The binder covered a surface of a nucleotidyltransferase domain-containing protein from Alphaproteobacteria made up of one face of a helix, a neighbouring strand and a nearby loop. Nothing was measured at the bench, and all structures and outcomes here are computed predictions.

Target sequence: MTNPARSQLDERVRPKAAKHLRQFSREVNGRFPGQVSKILLFGSRARGDAKSKSDYDVAVVMTAIDDRRAVDHQLADLAYPHILAGVHIRPMSVPASALDGGADRPLIANLKRDGLEVGHGP

Starting binder, a 64-residue minibinder: MNEELNRLIYKAYTKASRRSKYGEEYALELLYDTILEAAEVAKDDPEEFKEFIKKLKEKLKKIS

This is the structural model for those sequences.
């Protein structure tokens, strides 16, 4: 699968980081097939005001989350090889329904305002 | 320190560094799970667990 179309992600982060974020997205979709709505970069990296050592905050938006603790542990495990390569991905799960409600939590407000898509479920 | 304990250092750091976004109670539960996993991995080697705790403390200082 080779679709190298340029995106807002490529304009906001360096090529190495974009490659790792896309690979992480593929790994997440492989781990949770049919359960991922979209994968969003947020925070300072998405706004374009990150310092060189800032983490890559990534929200994995999922259609249903039955065991959130297990999912969040598995997401952290998937991020580890990218961290070793210098791309510090900090993932967290977000139920898709949380994005349909009001922005009562700072995370939801950030995702609605600044989220950049780095991956998409089928 | 072995690779599995090193992985758990980064896993714990991820949970602790996201405390305000996860919610404090949930983040502490995830961190606690990770520390228990590390204790089990190192159950036959108290020195390795002491080293894990030392390195985790060093990592966590950078957050607060």
């Amino acid at each position: 699968m080779t679709n190298p179309a340029r995106s807002q992600l490529d304009e906001r982060v360096r090529p190495k980081a974009a490659k790792h974020l896309r690979q992480f997205s593929r790994e997440v979709n492989g781990r949770f097939p049919g359960q991922v709505s979209k994968i969003l970069l947020f925070g300072s990296r998405a706004r374009g005001d990150a310092k060189s050592k800032s983490d890559y905050d990534v929200a994995v938006v999922m259609t249903a989350i039955d065991d959130r603790r297990a999912v969040d542990h598995q997401l952290a495990d998937l991020a580890y090889p990218h961290i070793l390569a210098g791309v510090h991905i900090r993932p967290m799960s977000v139920p898709a329904s949380a994005l349909d409600g009001g922005a009562d939590r700072p995370l939801i407000a950030n995702l609605k305002r600044d989220g950049l898509e780095v991956g998409h479920g089928p | 320190m072995n690779e599995e304990l090193n992985r758990l250092i980064y896993k714990a750091y991820t949970k602790a560094s996201r405390r305000s976004k996860y919610g404090e109670e949930y983040a502490l539960e995830l961190l606690y799970d990770t520390i228990l996993e590390a204790a089990e991995v190192a159950k036959d080697d108290p020195e390795e667990f002491k080293e894990f705790i030392k390195k985790l403390k060093e990592k966590l200082k950078k957050i607060s």

The binder's first helix ran past target Tyr80, Asp77 and His73 to the strand residues Arg90 and Met92. Its second helix lay against target Arg68, Arg69, Asp72 and His73. The starting design served as the current lead until a variant outranked it. All edits refer to binder residues.

The first variant, p.Lys15Pro + p.Tyr26Met, left predicted binding about unchanged. Pro15 gave up the lysine's contact with target His73. Met26 still touched target Arg68 and Arg69 but lacked the tyrosine's hydrogen bonds to their backbone and to Asp72, so those bonds seemed dispensable.

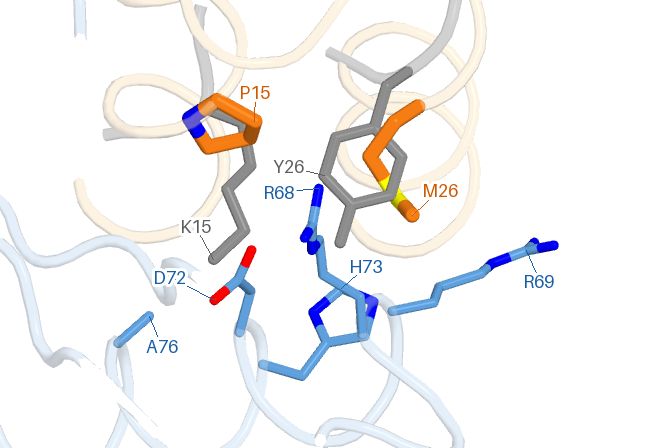
Close-up of p.Lys15Pro + p.Tyr26Met near target Arg68, Arg69, Asp72 and His73, with old side chains gray, new ones orange and target residues blue. The close-ups each come from a single predicted structure, whose polar contacts are dashed; some don't hold up in repeat predictions, and the text doesn't count them.

Next, p.Ser17Asn + p.Tyr22Phe was predicted to impair binding. Ser17 had hydrogen-bonded to target Arg90, while Tyr22 had bonded to the backbone of Pro91 and rested on Met92. The variant could not be placed reliably, and neither edit could be singled out.

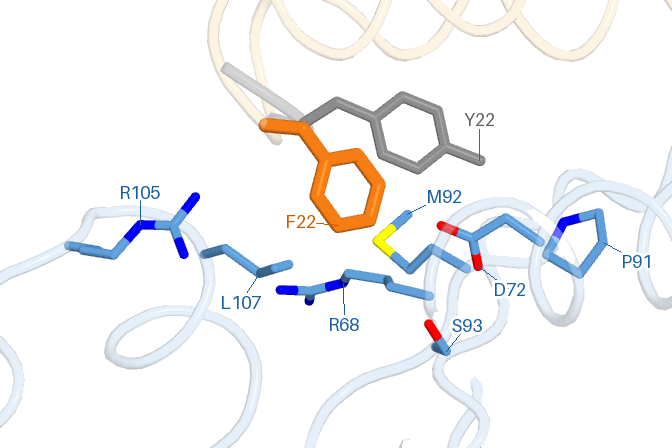
The p.Tyr22Phe edit near target Pro91 and Met92.

The predicted effect of p.Asp33Val was negative. Asp33 had formed a salt bridge with target Arg69 and a hydrogen bond with His73. Valine can make neither, which probably explains why no dependable binding mode emerged.

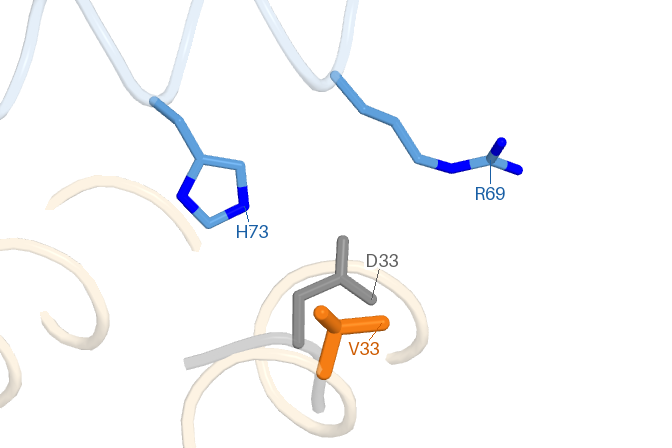
The p.Asp33Val edit beside target Arg69 and His73.

With p.Leu30Ala, the design became a poorer predicted binder. Leu30 had nestled against target Arg69 and His73, and alanine was presumably too short to fill that space. Its position on the target became uncertain.

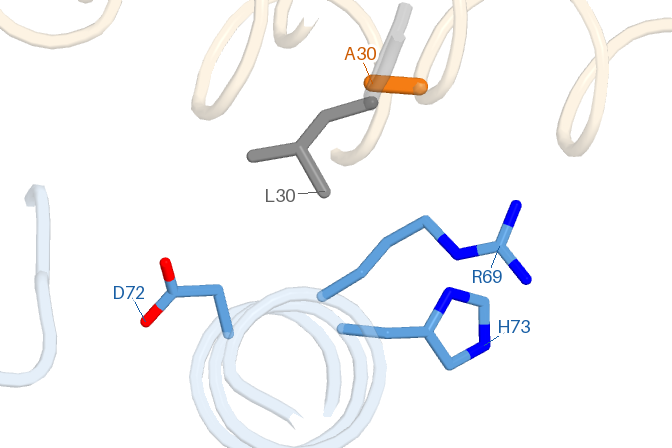
The p.Leu30Ala edit among target Arg69, Asp72 and His73.

The pair p.Arg7Glu + p.Lys11Asp was predicted to destabilize the complex. Both original residues had formed salt bridges with target Asp77. Placing acids there likely turned attraction into repulsion, and no convincing arrangement was found.

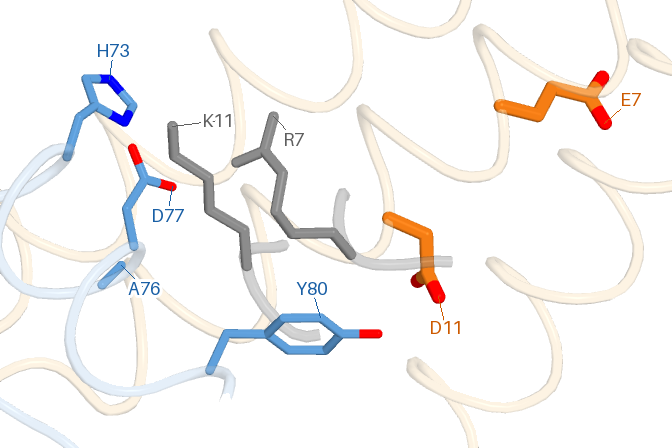
The p.Arg7Glu + p.Lys11Asp variant laid onto the earlier design's pose, near target His73, Asp77 and Tyr80.

For p.Glu3Lys + p.Asp33Ser, the predicted effect was negative. Glu3 had hydrogen-bonded to target Tyr80, and serine lacked the charge that Asp33 offered Arg69. The docking was unreliable, as with Val33, though Lys3 may have contributed.

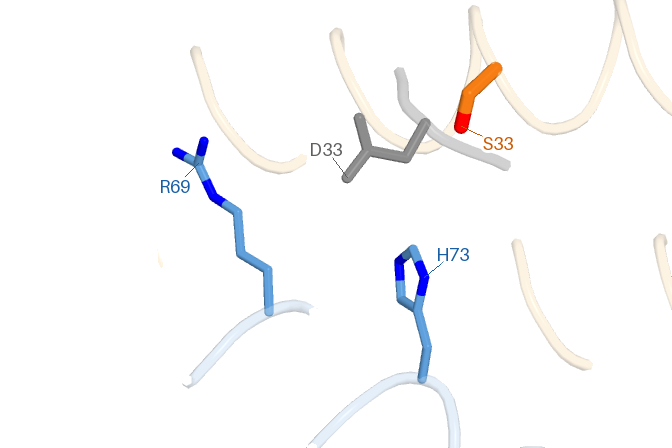
The p.Asp33Ser edit beside target Arg69 and His73.

The variant p.Glu3His + p.Leu30Val was predicted to impair binding. It altered the contact with target Tyr80 and shortened the side chain lying against Arg69 and His73. Without a trustworthy model of the complex, the cause remained open.

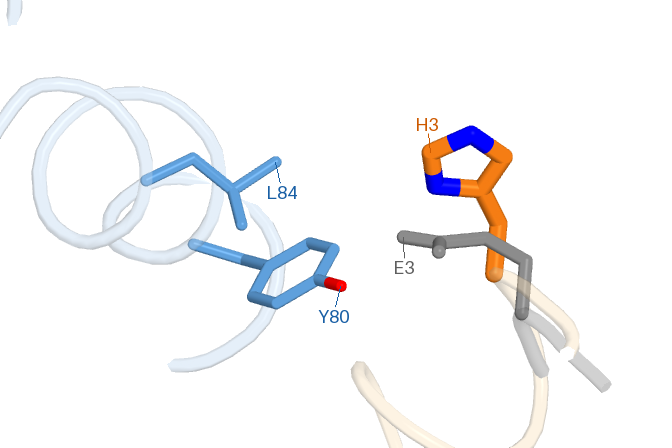
The p.Glu3His edit near target Tyr80 and Leu84.

On its own, p.Ser17Asp made little predicted difference. Aspartate replaced the serine's hydrogen bond to target Arg90 with a salt bridge, but also sat close to target Asp55. Attraction and repulsion may have cancelled.

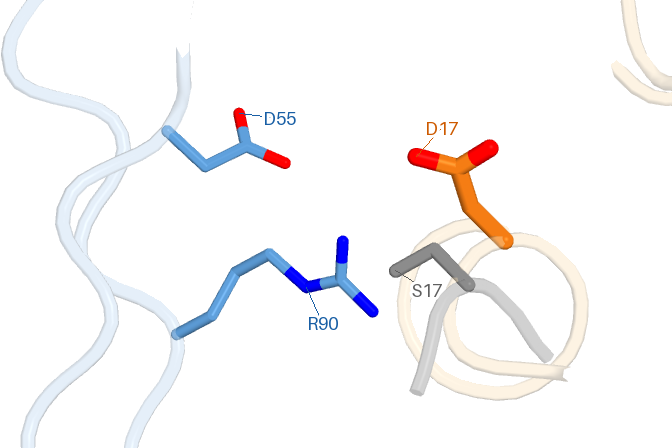
The p.Ser17Asp edit near target Asp55 and Arg90.

The combination p.Arg18Gln + p.Lys21Ile was predicted to stabilize the complex greatly and became the current lead. Arg18 had held a positive charge next to target Arg90, whereas Gln18 kept the contact without the charge and hydrogen-bonded to the backbone of Pro91. Ile21 met target Phe42 and Met92 as the lysine had, but with a wholly nonpolar side chain. Binder Tyr22 also gained contact with target Arg68. Relieved repulsion and a better hydrophobic match were both plausible, and their shares could not be separated.

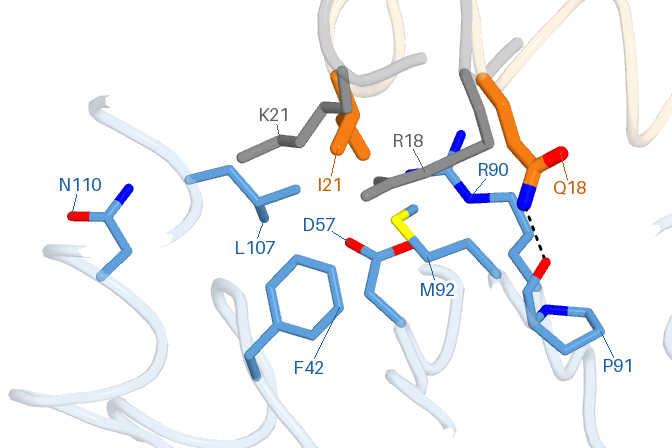
The p.Arg18Gln + p.Lys21Ile edits near target Phe42, Arg90, Pro91 and Met92.

Against this lead, p.Asn6Ala + p.Ser17Val was a poorer predicted binder. Ala6 lost the hydrogen bond to target Tyr80, and Val17 touched Arg90 without the serine's hydrogen bonding. Binder Glu3 also lost its bond to Tyr80, and Thr14 and Gln18 came away from Arg90, suggesting a loosening along the first helix.

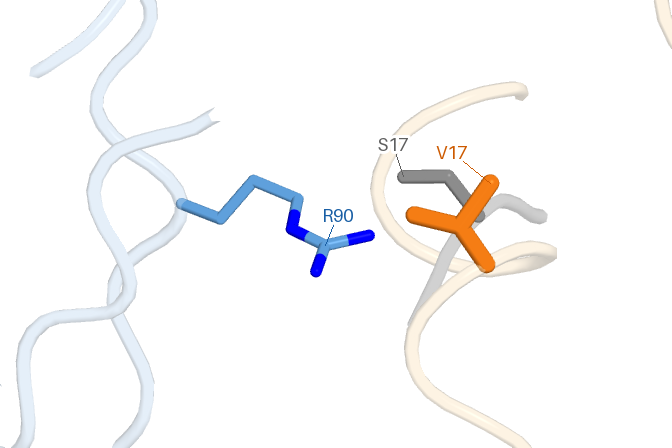
The p.Ser17Val edit beside target Arg90.

The edit p.Leu30Glu was predicted to destabilize the complex severely. A carboxylate replaced the leucine lying on target Arg69 and His73, and no reliable placement remained. Despite the nearby arginine, the site apparently needed nonpolar bulk, and target Asp72 may have repelled the acid.

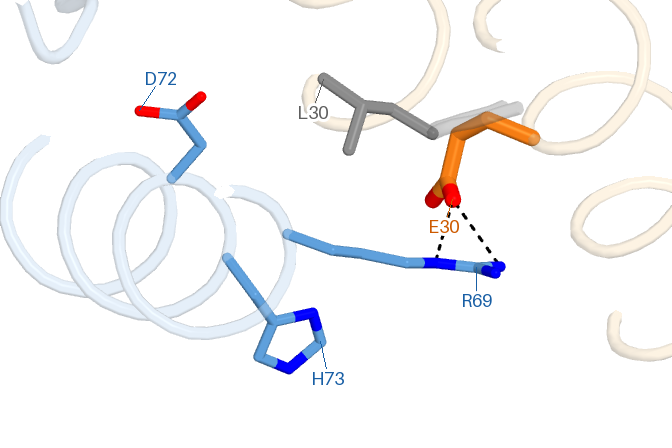
The p.Leu30Glu edit among target Arg69, Asp72 and His73.

The predicted effect of p.Lys15Asn + p.Asp33Tyr was negative. In the current lead, Lys15 hydrogen-bonded to the backbone of target Asp72, whereas Asn15 only grazed His73. Tyr33 leaned on target Arg69 but lost the salt bridge and the bond to His73. That loss matched the other results at position 33, and binder Glu3 settling against target Tyr80 did not make up the difference.

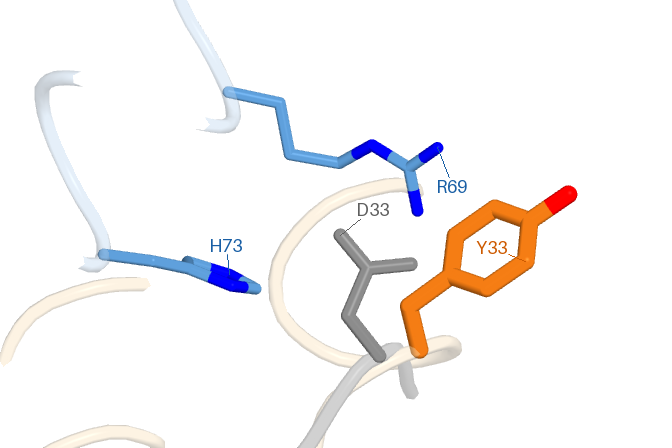
The p.Asp33Tyr edit beside target Arg69 and His73.

Then p.Tyr22Asp + p.Leu30Lys was predicted to impair binding heavily. Tyr22 had lain on target Arg68 and Met92, with hydrogen bonds to Arg68, Asp72 and the Ser93 backbone, while Leu30 had covered Arg69 and His73. Both sites traded packing surface for charge, and either could have caused the uncertain docking.

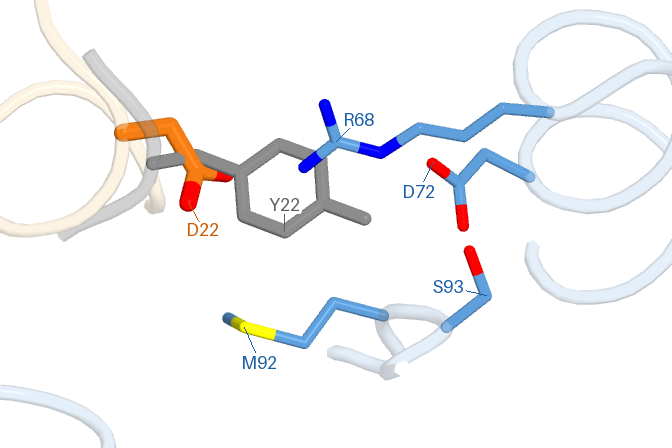
The p.Tyr22Asp edit near target Arg68, Asp72, Met92 and Ser93, with the variant laid onto the earlier design's pose.

The variant p.Ile9Leu + p.Gln18Met was predicted to improve binding and took over as the current lead. Position 9 made no lasting target contact with either residue. Met18 gave up the bond to the Pro91 backbone but lay against both Arg90 and Met92 of the target, so nonpolar packing was the likelier, though not isolated, source of the gain. Binder Glu3 also came to rest on target Tyr80, while Tyr22 left Arg68.

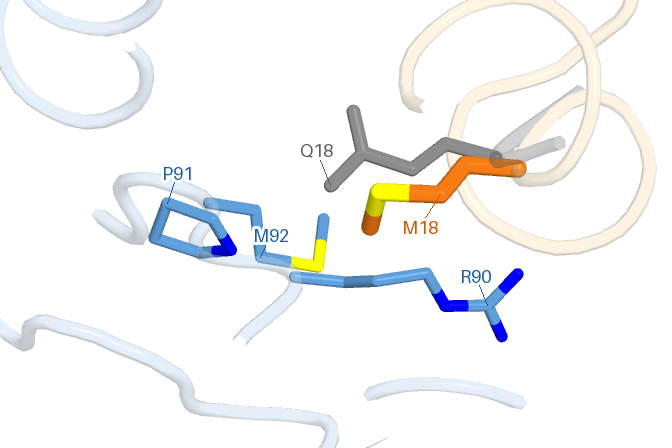
The p.Gln18Met edit near target Arg90, Pro91 and Met92.

With p.Lys15Phe, the predicted effect was strongly positive, and this became the current lead. The lysine's hydrogen bond to the backbone of target Asp72 gave way to a ring lying on His73 and Ala76, and binder Leu30 gained contact with Asp72. The ring probably covered a patch that lysine, proline and asparagine had used poorly.

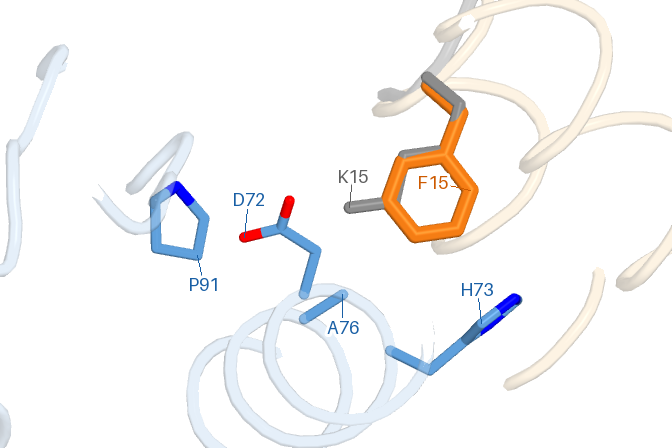
The p.Lys15Phe edit near target Asp72, His73 and Ala76.

Predicted binding hardly moved with p.Glu3Asp + p.Tyr26Asp. Asp3 scarcely reached target Tyr80, and Asp26 only brushed Arg68, abandoning the tyrosine's network with Arg68, Arg69 and Asp72. Binder Lys11 also lost a bond to the His73 backbone. New contacts, from Phe15 to target Asp72 and from Ile21 to Pro106 and Leu107, may have compensated. The lead stayed as it was.

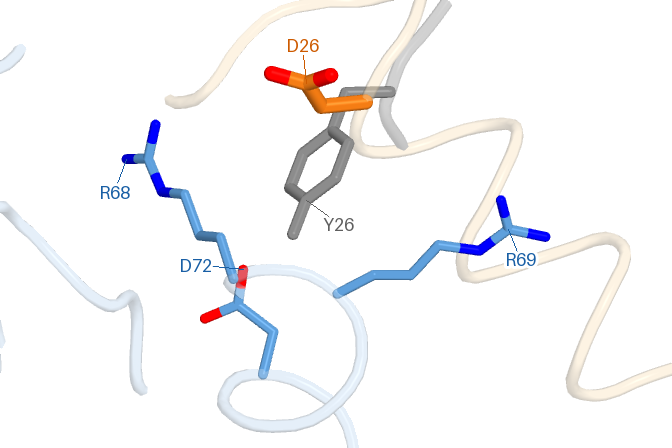
The p.Tyr26Asp edit near target Arg68, Arg69 and Asp72.

The pair p.Ser20Gly + p.Tyr22Ile gave a better predicted binder and was carried forward. Position 20 had no persistent target contact before or after. Ile22 kept the contact with target Met92 but lost the tyrosine's contact with Asp72 and its bond to the Pro91 backbone. The contacts did not explain the gain.

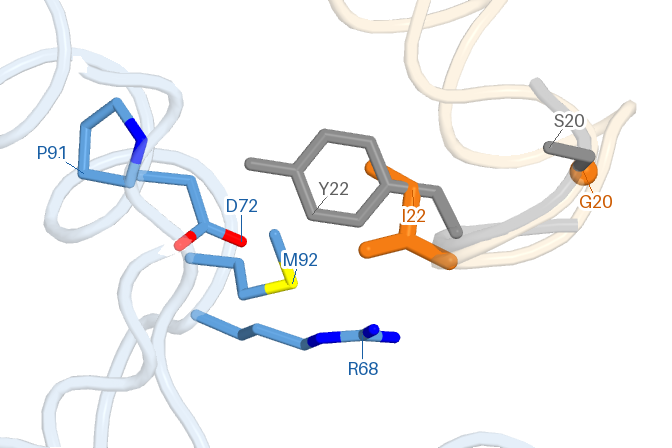
The p.Ser20Gly + p.Tyr22Ile edits near target Asp72, Pro91 and Met92.

The variant p.Arg7Lys + p.Lys11Tyr was predicted to destabilize the complex sharply. Lys7 preserved the arginine's salt bridge to target Asp77 and its contact with Tyr80. Tyr11 lay on target Ala76, Asp77 and Tyr80, but swapped the lysine's salt bridge to Asp77 for a hydrogen bond and lost His73. This pointed to position 11, although the edits were not tested apart.

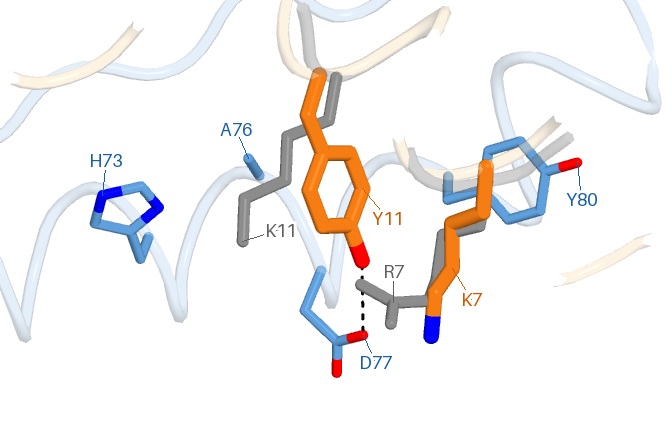
The p.Arg7Lys + p.Lys11Tyr edits near target His73, Ala76, Asp77 and Tyr80.

The best design overall carried p.Ile9Leu + p.Lys15Phe + p.Arg18Met + p.Ser20Gly + p.Lys21Ile + p.Tyr22Ile. It was a far better predicted binder than the start, with a confidently modelled interface.

Final binder: MNEELNRLLYKAYTFASMRGIIGEEYALELLYDTILEAAEVAKDDPEEFKEFIKKLKEKLKKIS

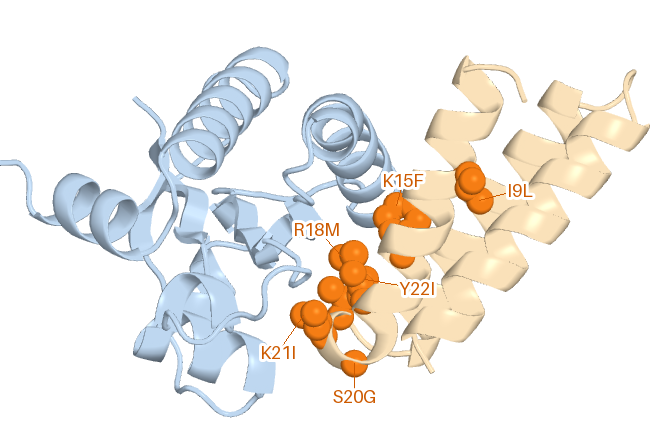
The whole final complex, with the target pale blue, the binder pale orange and side chains that differ from the start as orange spheres.

The predictions favored a nonpolar centre flanked by matched charges. At the centre, binder Phe15 covered target His73 and Ala76, Met18, Ile21 and Ile22 gathered around target Met92, and Leu30 lay against Arg69, Asp72 and His73. On the flanks, they favored Arg7 and Lys11 facing target Asp77, Asp33 facing Arg69 and His73, and serine or aspartate at position 17 beside Arg90. Binder Tyr10, Thr14 and Glu29 also touched the target but were never varied, while Tyr26 proved replaceable in the models despite its hydrogen bonds.

The changes to avoid, by these predictions, were a smaller or charged residue at position 30 and loss of the acid at position 33. Variants that included edits elsewhere also argued against removing the positive charges facing target Asp77 or keeping one at position 18 beside target Arg90.